The starting design is a nanobody (VHH) that sits against an ArsR family transcriptional regulator from Halobacteria, using all three CDR loops and part of its framework. Every structure and binding effect described here is predicted by computation, not measured at the bench.

Target: MRKSADWMTIWDDRILEIMSAEGPTSPTPLSKHEYVDIGKSGVSKRLNRMKDHGLVQELGNGVYSITPAGESYLEGELDAKSIEEGSEAENGDENAHV

Starting nanobody: EVQLVESGGGVVQPGGSLRLSCAASGFTISTYYMYWYRQAAGIERELIASINTKGIIYYVDSVKGRFTISRDNSENTMYLQMNSLRAEDTGLYYCAAKDASYYGYSGPQYWGQGTLVTVSS

Structure prediction before any mutation:
Amino acid sequence: MRKSADWMTIWDDRILEIMSAEGPTSPTPLSKHEYVDIGKSGVSKRLNRMKDHGLVQELGNGVYSITPAGESYLEGELDAKSIEEGSEAENGDENAHV
Amino acid sequence: EVQLVESGGGVVQPGGSLRLSCAASGFTISTYYMYWYRQAAGIERELIASINTKGIIYYVDSVKGRFTISRDNSENTMYLQMNSLRAEDTGLYYCAAKDASYYGYSGPQYWGQGTLVTVSS
Repeated sequence: MRKSADWMTIWDDRILEIMSAEGPTSPTPLSKHEYVDIGKSGVSKRLNRMKDHGLVQELGNGVYSITPAGESYLEGELDAKSIEEGSEAENGDENAHV
Repeated sequence: EVQLVESGGGVVQPGGSLRLSCAASGFTISTYYMYWYRQAAGIERELIASINTKGIIYYVDSVKGRFTISRDNSENTMYLQMNSLRAEDTGLYYCAAKDASYYGYSGPQYWGQGTLVTVSS
């Protein structure tokens, strides 16, 4: 069973499932996906929130992919509540939150 | 020591084909997310293809149907087959990698030095 955090919505789970099954993607195709019933701006908000919590990463040109943490969350192996939300790193040489 | 070495770049006419190789050492490519990026002069580096540890593949729209990413785990090498090449495909092509067990949220961890592809008549 997945261990979601209070900040997460059903759309986060669906977006992660799509990315895990179909690979990297961007807000526009996600907003048109049959399992996603929120618009492009809503998808962008979810992706940014999940990025801030380490569940997705930006790969360039507006493309996101699921991270190893996101895969572990989907498999019930990671507790999304345990991810620190208040200590995002600034620029620099870092492996923040690992 | 992790290294990625690209090869296979060159000069080709529009409509032609090239196959790029990315030889990896210091890690097993099946345990890493693997990527191809390209960079034209004066433009930001663009993700064009990737393959994850499950074999799930991504292509940017501009290369879909023309480019094919693959890997050969026995040779620890990733490939990019580029067909129907166009002038806008000209650029420096990089392979990149990220350890699938690494939880950081920056992009790829390791980069090759790039191989040049020039599409011109």

Numbering runs sequentially along each chain, without an antibody scheme. The binder's Tyr35, Tyr37 and Leu47 gather around Leu59 on a target strand, with Tyr37 hydrogen bonding to its backbone. In CDR2, Lys54 hydrogen bonds to target Ser20 and forms a salt bridge with target Glu71, while Ile56 and Tyr58 lie along a helix end and the following loop. The binder's Tyr33 and Tyr103 rest on Pro68 in another target helix, and its Lys98 reaches target Gln57.

The first mutant has asparagine in place of Tyr58, which lies against target Pro24 and Val63, and tyrosine in place of Gly107, which grazes target Gln57 and Glu58. Predicted affinity falls sharply, and no reliable pose emerges. Lost hydrophobic contact or crowding by the new ring could each be responsible.

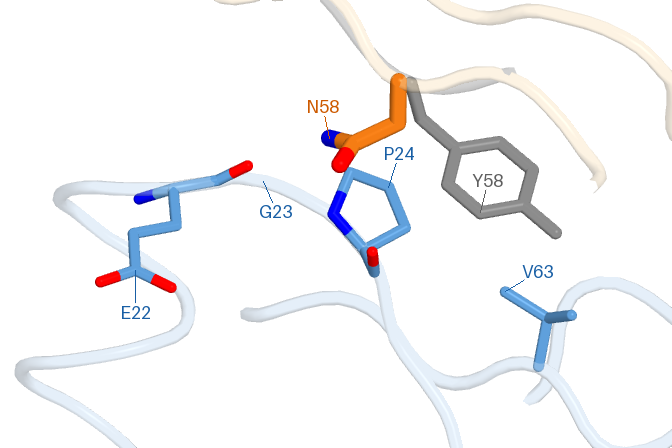
Asparagine in place of Tyr58, overlaid on the earlier pose near target Pro24 and Val63, with the old side chain gray, the new one orange and target residues blue. In every panel, a dashed line is a polar contact in that particular model; some don't hold up in repeat predictions, and the text doesn't count them.

Methionine in place of Tyr58 comes with serine in place of Lys98, altering the cover over target Pro24 and Val63 and the hydrogen bond partner of target Gln57. Predicted affinity holds about level. Met58 keeps only Pro24, Ser98 finds no stable partner, and the nanobody shifts, breaking the bond from its Lys54 to target Ser20. A long nonpolar side chain may be an adequate substitute for the ring.

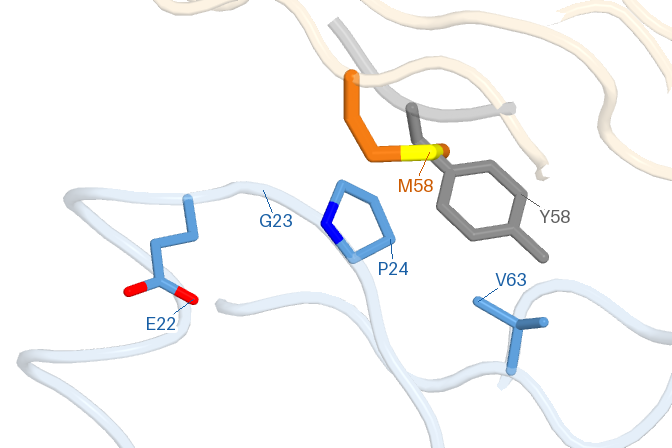
Methionine in place of Tyr58, beside target Pro24 and Val63.

Next are lysine in place of Ile56, which rests on target Ala21 and Glu22, and alanine in place of Tyr102, which only brushes target Pro68. There is a large fall in predicted affinity. The complex cannot be modelled with confidence; lysine may cover the helix end poorly despite the nearby glutamate, or Tyr102 may matter more than its contact suggests.

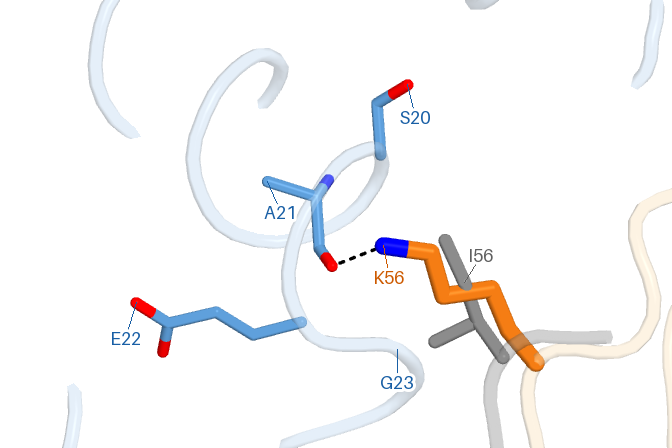
Lysine in place of Ile56, with target Ser20 through Gly23.

Another mutant puts threonine in place of both Tyr103 and Tyr105. The former touches target Pro68 and Ala69 and hydrogen bonds to Ser72; the latter lies on target Gly54. Predicted affinity hardly moves. Thr103 bonds to the backbone of target Asn91, and Thr105 meets target Gly54 and Gln57, so neither ring seems essential.

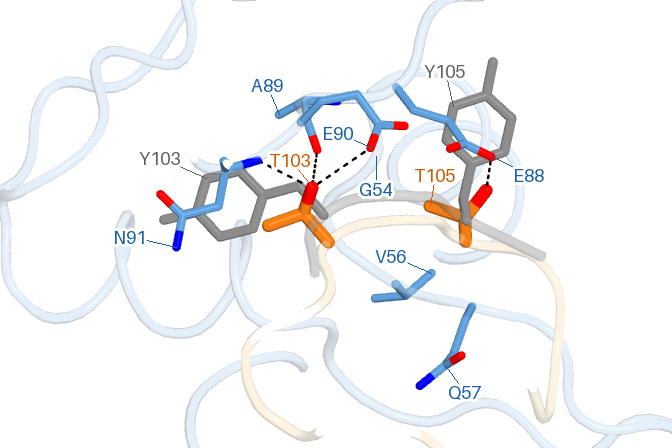
Threonines in place of Tyr103 and Tyr105, near target Gly54, Gln57 and Asn91.

Valine in place of Tyr35, a neighbour of target Leu59, is paired with phenylalanine in place of Tyr103, the partner of target Ser72. Predicted affinity falls steeply, leaving no dependable pose. Valine is plausibly too short to cover Leu59, though the pair does not separate the two effects.

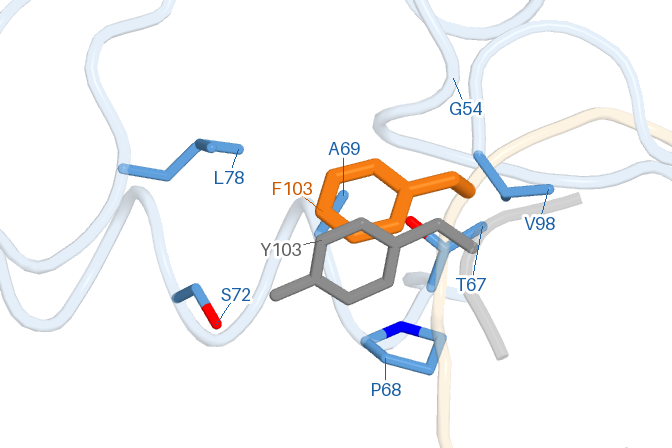
Phenylalanine in place of Tyr103, overlaid on the earlier pose near target Pro68, Ala69 and Ser72.

Alanine in place of Tyr35 and leucine in place of Tyr102 remove the ring on target Leu59 and the one skimming target Pro68. Again predicted affinity falls far, and the placement is uncertain. Both mutants with a small residue at binder position 35 fare badly, suggesting that Leu59 needs a broad partner.

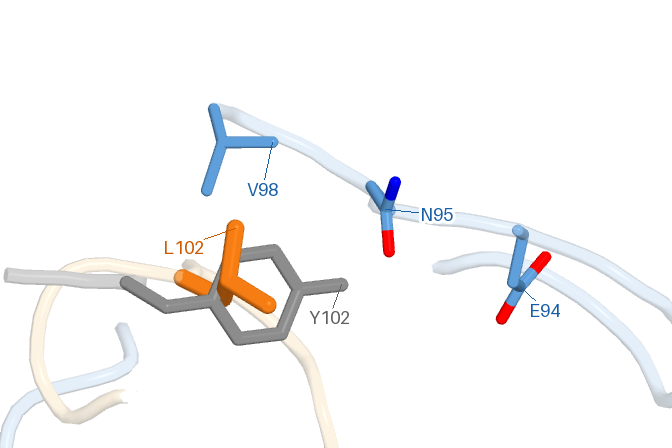
Leucine in place of Tyr102, overlaid on the earlier pose near target Glu94, Asn95 and Val98.

A triple mutant carries alanine in place of Ser50, arginine in place of Tyr102 and phenylalanine in place of Tyr103. The first two original residues scarcely reach target Pro24 and Pro68, respectively, while the third bonds to target Ser72. The fall in predicted affinity is large. With no trustworthy pose, contacts cannot explain it.

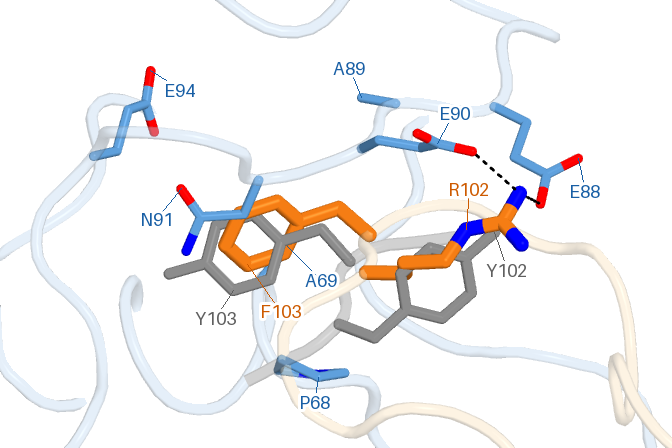
Arginine in place of Tyr102 and phenylalanine in place of Tyr103, near target Pro68, Ala69 and Glu90.

Phenylalanine in place of Tyr103, on the target's Pro68 helix, now accompanies asparagine in place of Ser106, which grazes target Gln57. Predicted affinity is essentially unchanged. In a shifted pose, Phe103 keeps target Pro68 and Ala69 without the Ser72 bond, Asn106 makes only glancing contacts, and binder Tyr35 gains a hydrogen bond to target Gln57. This tolerance suggests that the earlier falls involving Phe103 owe more to its companion changes.

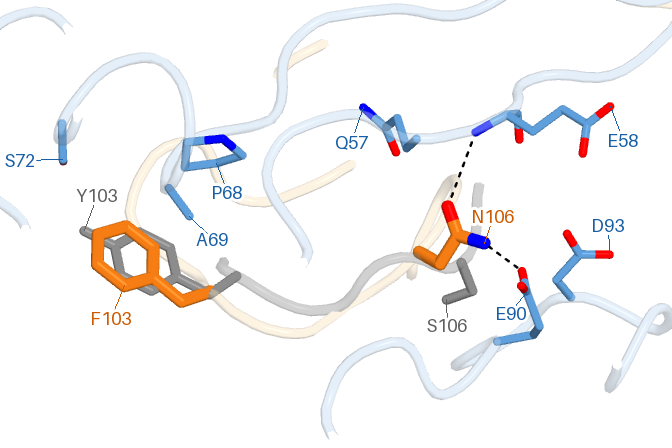
Phenylalanine in place of Tyr103 and asparagine in place of Ser106, near target Gln57, Pro68 and Ser72.

Valine in place of Tyr58 shortens the side chain over target Pro24 and Val63, while tryptophan in place of Ala100 enlarges one just within reach of target Pro68. Predicted affinity falls heavily, and no convincing pose is found. Valine may not span its patch, or tryptophan may not fit.

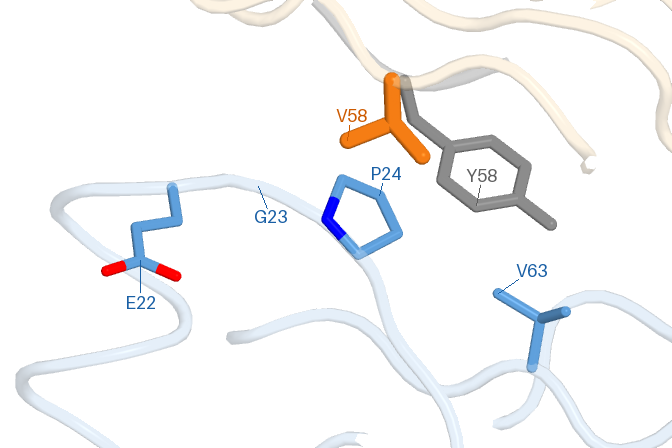
Valine in place of Tyr58, overlaid on the earlier pose near target Pro24 and Val63.

Lysine in place of Ile57 and glutamine in place of Tyr102 alter residues in faint contact with target Glu22 and Pro68, respectively. The result is a steep fall in predicted affinity, without a reliable pose. Such marginal contacts do not explain it, but every mutant so far lacking the ring at binder position 102 has fallen, so that ring may support the shape of CDR3.

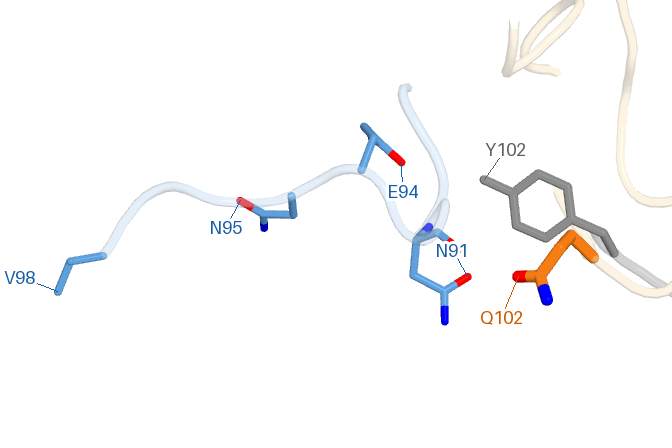
Glutamine in place of Tyr102, near target Asn91, Glu94 and Asn95.

The next mutant combines phenylalanine in place of Tyr58, valine in place of Ala100 and leucine in place of Tyr103. The first site covers target Pro24 and Val63, and the others face target Pro68. Predicted affinity stays near that of the starting design, still the running best. Phe58 retains both contacts, suggesting the hydroxyl is dispensable, while Val100 and Leu103 only skim the target helix.

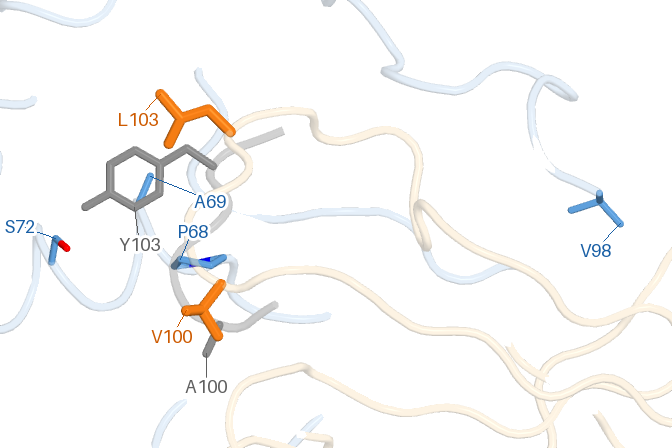
Valine in place of Ala100 and leucine in place of Tyr103, near target Pro68 and Ala69.

Tryptophan in place of Tyr33, which rests on target Pro68, joins phenylalanine in place of Tyr58 over target Pro24 and leucine in place of Tyr103 by target Ala69. Predicted affinity rises, and all three changes enter the running best. Trp33 spreads across target Ile66, Thr67, Pro68 and Glu71, Phe58 holds its patch, and Leu103 settles on target Pro68 and Ala69. Binder Tyr35 also bonds to target Gln57. The larger indole surface is a likely contributor, although the preceding mutant differs at position 100 too.

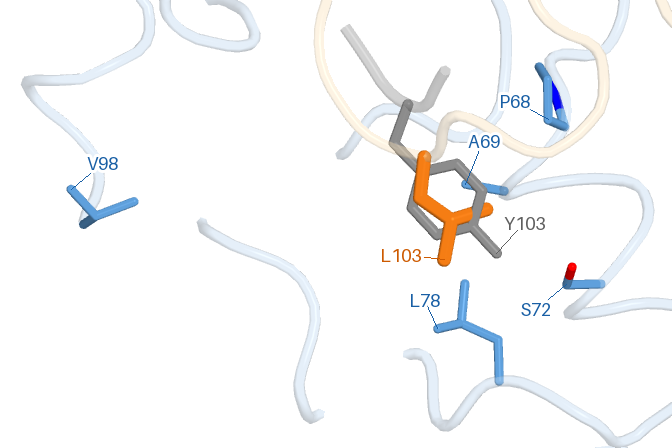
Leucine in place of Tyr103, near target Pro68, Ala69 and Ser72.

Onto this design go glutamine in place of Lys98, which hydrogen bonds to target Gln57, and arginine in place of Ser106, which brushes the same residue. Predicted affinity rises sharply, making this the running best. The pose shifts: Gln98 keeps the bond, Arg106 lies against target Gly54, and binder Tyr105 meets target Glu90. A neutral amide may pair with Gln57 without the cost of burying a charge, and arginine adds reach, but neither change is tested alone.

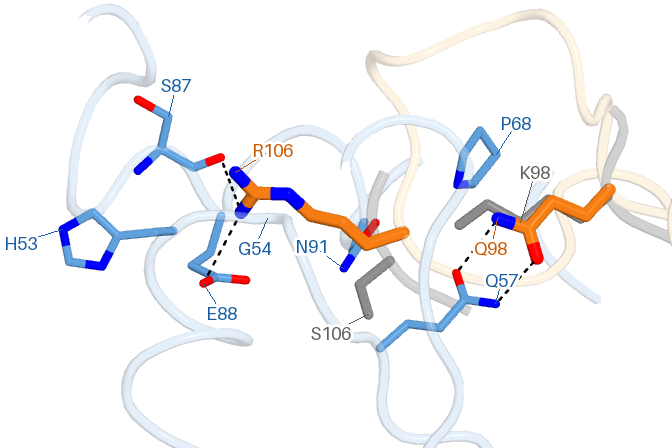
Glutamine in place of Lys98 and arginine in place of Ser106, near target Gly54 and Gln57.

Valine in place of Ala100, at the edge of target Pro68, is then combined with serine in place of Tyr105, now on target Glu90. A rise in predicted affinity follows, and both changes are carried forward. Val100 and Ser105 each contact Pro68, while binder Leu103 leaves it and binder Trp33 loses target Glu71. Two compact side chains may fit more closely around the proline; valine's earlier appearance brought no gain, so any benefit probably depends on its neighbours.

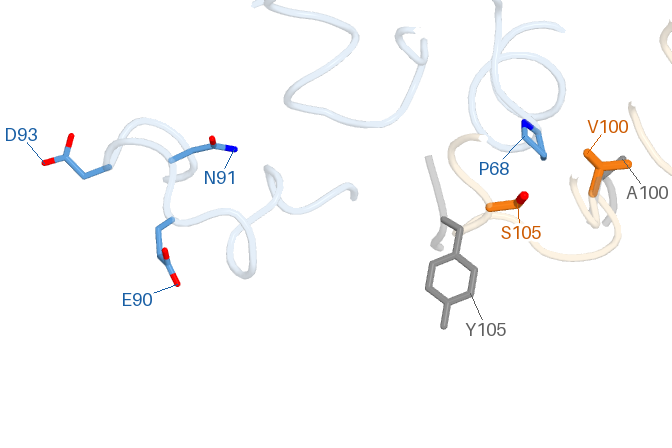
Valine in place of Ala100 and serine in place of Tyr105, near target Pro68 and Glu90.

Methionine in place of Phe58, which covers target Pro24 and Val63, comes with phenylalanine in place of Tyr102, still only grazing target Pro68. Predicted affinity is about the same, and the running best stands. Met58 again keeps only Pro24, and Phe102 remains peripheral, consistent with its ring mattering more than the hydroxyl.

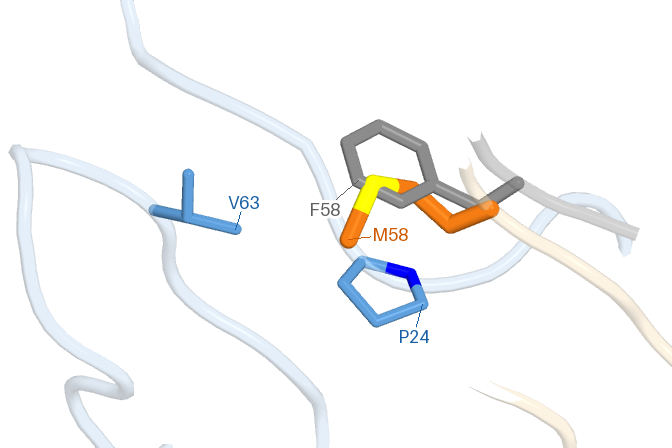
Methionine in place of Phe58, beside target Pro24 and Val63.

Another mutant has asparagine in place of Trp33, tyrosine in place of Phe58 and serine in place of Arg106. On the target, the outgoing residues touch Ile66 through Pro68, the Pro24 and Val63 patch, and Gly54, respectively. Little happens to predicted affinity, and the changes are not kept. Tyr58 holds its patch, while Asn33 and Ser106 merely brush target Gln57. The contacts do not explain this tolerance, which suggests that neither Trp33 nor Arg106 is indispensable here.

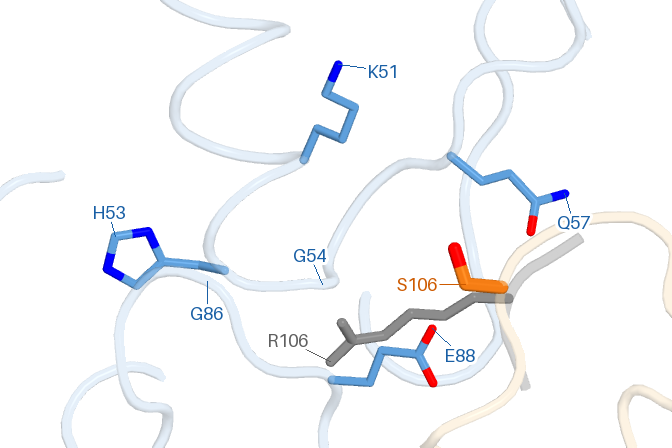
Serine in place of Arg106, near target His53, Gly54 and Gln57.

The overall best carries Trp33, Phe58, Gln98, Val100, Leu103, Ser105 and Arg106. Its predicted affinity is far above the starting design's, and its interface is modelled with confidence.

Final nanobody: EVQLVESGGGVVQPGGSLRLSCAASGFTISTYWMYWYRQAAGIERELIASINTKGIIFYVDSVKGRFTISRDNSENTMYLQMNSLRAEDTGLYYCAAQDVSYLGSRGPQYWGQGTLVTVSS

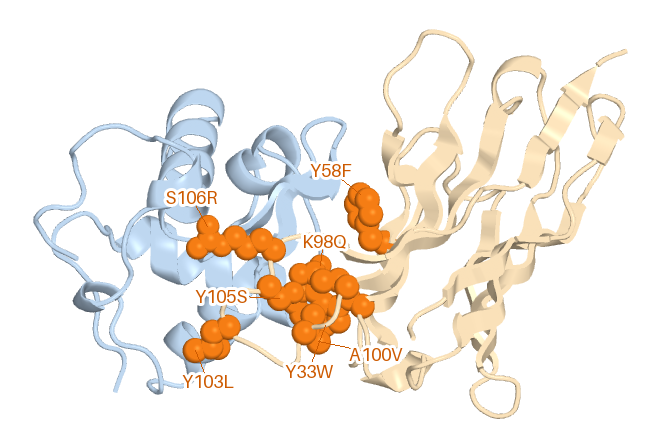
The whole final complex, with the target pale blue, the binder pale orange and side chains that differ from the start as orange spheres.

The predictions favor a binder that covers the target's nonpolar strand residues and pairs with the polar groups nearby. Binder Tyr35, Tyr37 and Leu47 surround target Leu59, while Tyr35, Gln98 and the Gly107 backbone hydrogen bond to target Gln57. Binder Lys54 links target Ser20 and Glu71, though it was never varied, nor were Tyr37 and Leu47. Binder position 58 suits an aromatic ring over target Pro24 and Val63, with methionine tolerated. Target Pro68 accepts several arrangements, the best design using Trp33, Val100 and Ser105, and binder position 103 is permissive.

The predictions argue against small residues at binder position 35, short ones at 58 and nonaromatic ones at 102. Lysine at 56 or 57, tryptophan at 100 and tyrosine at 107 are also suspect. Each caution is an inference from mutants carrying several changes at once.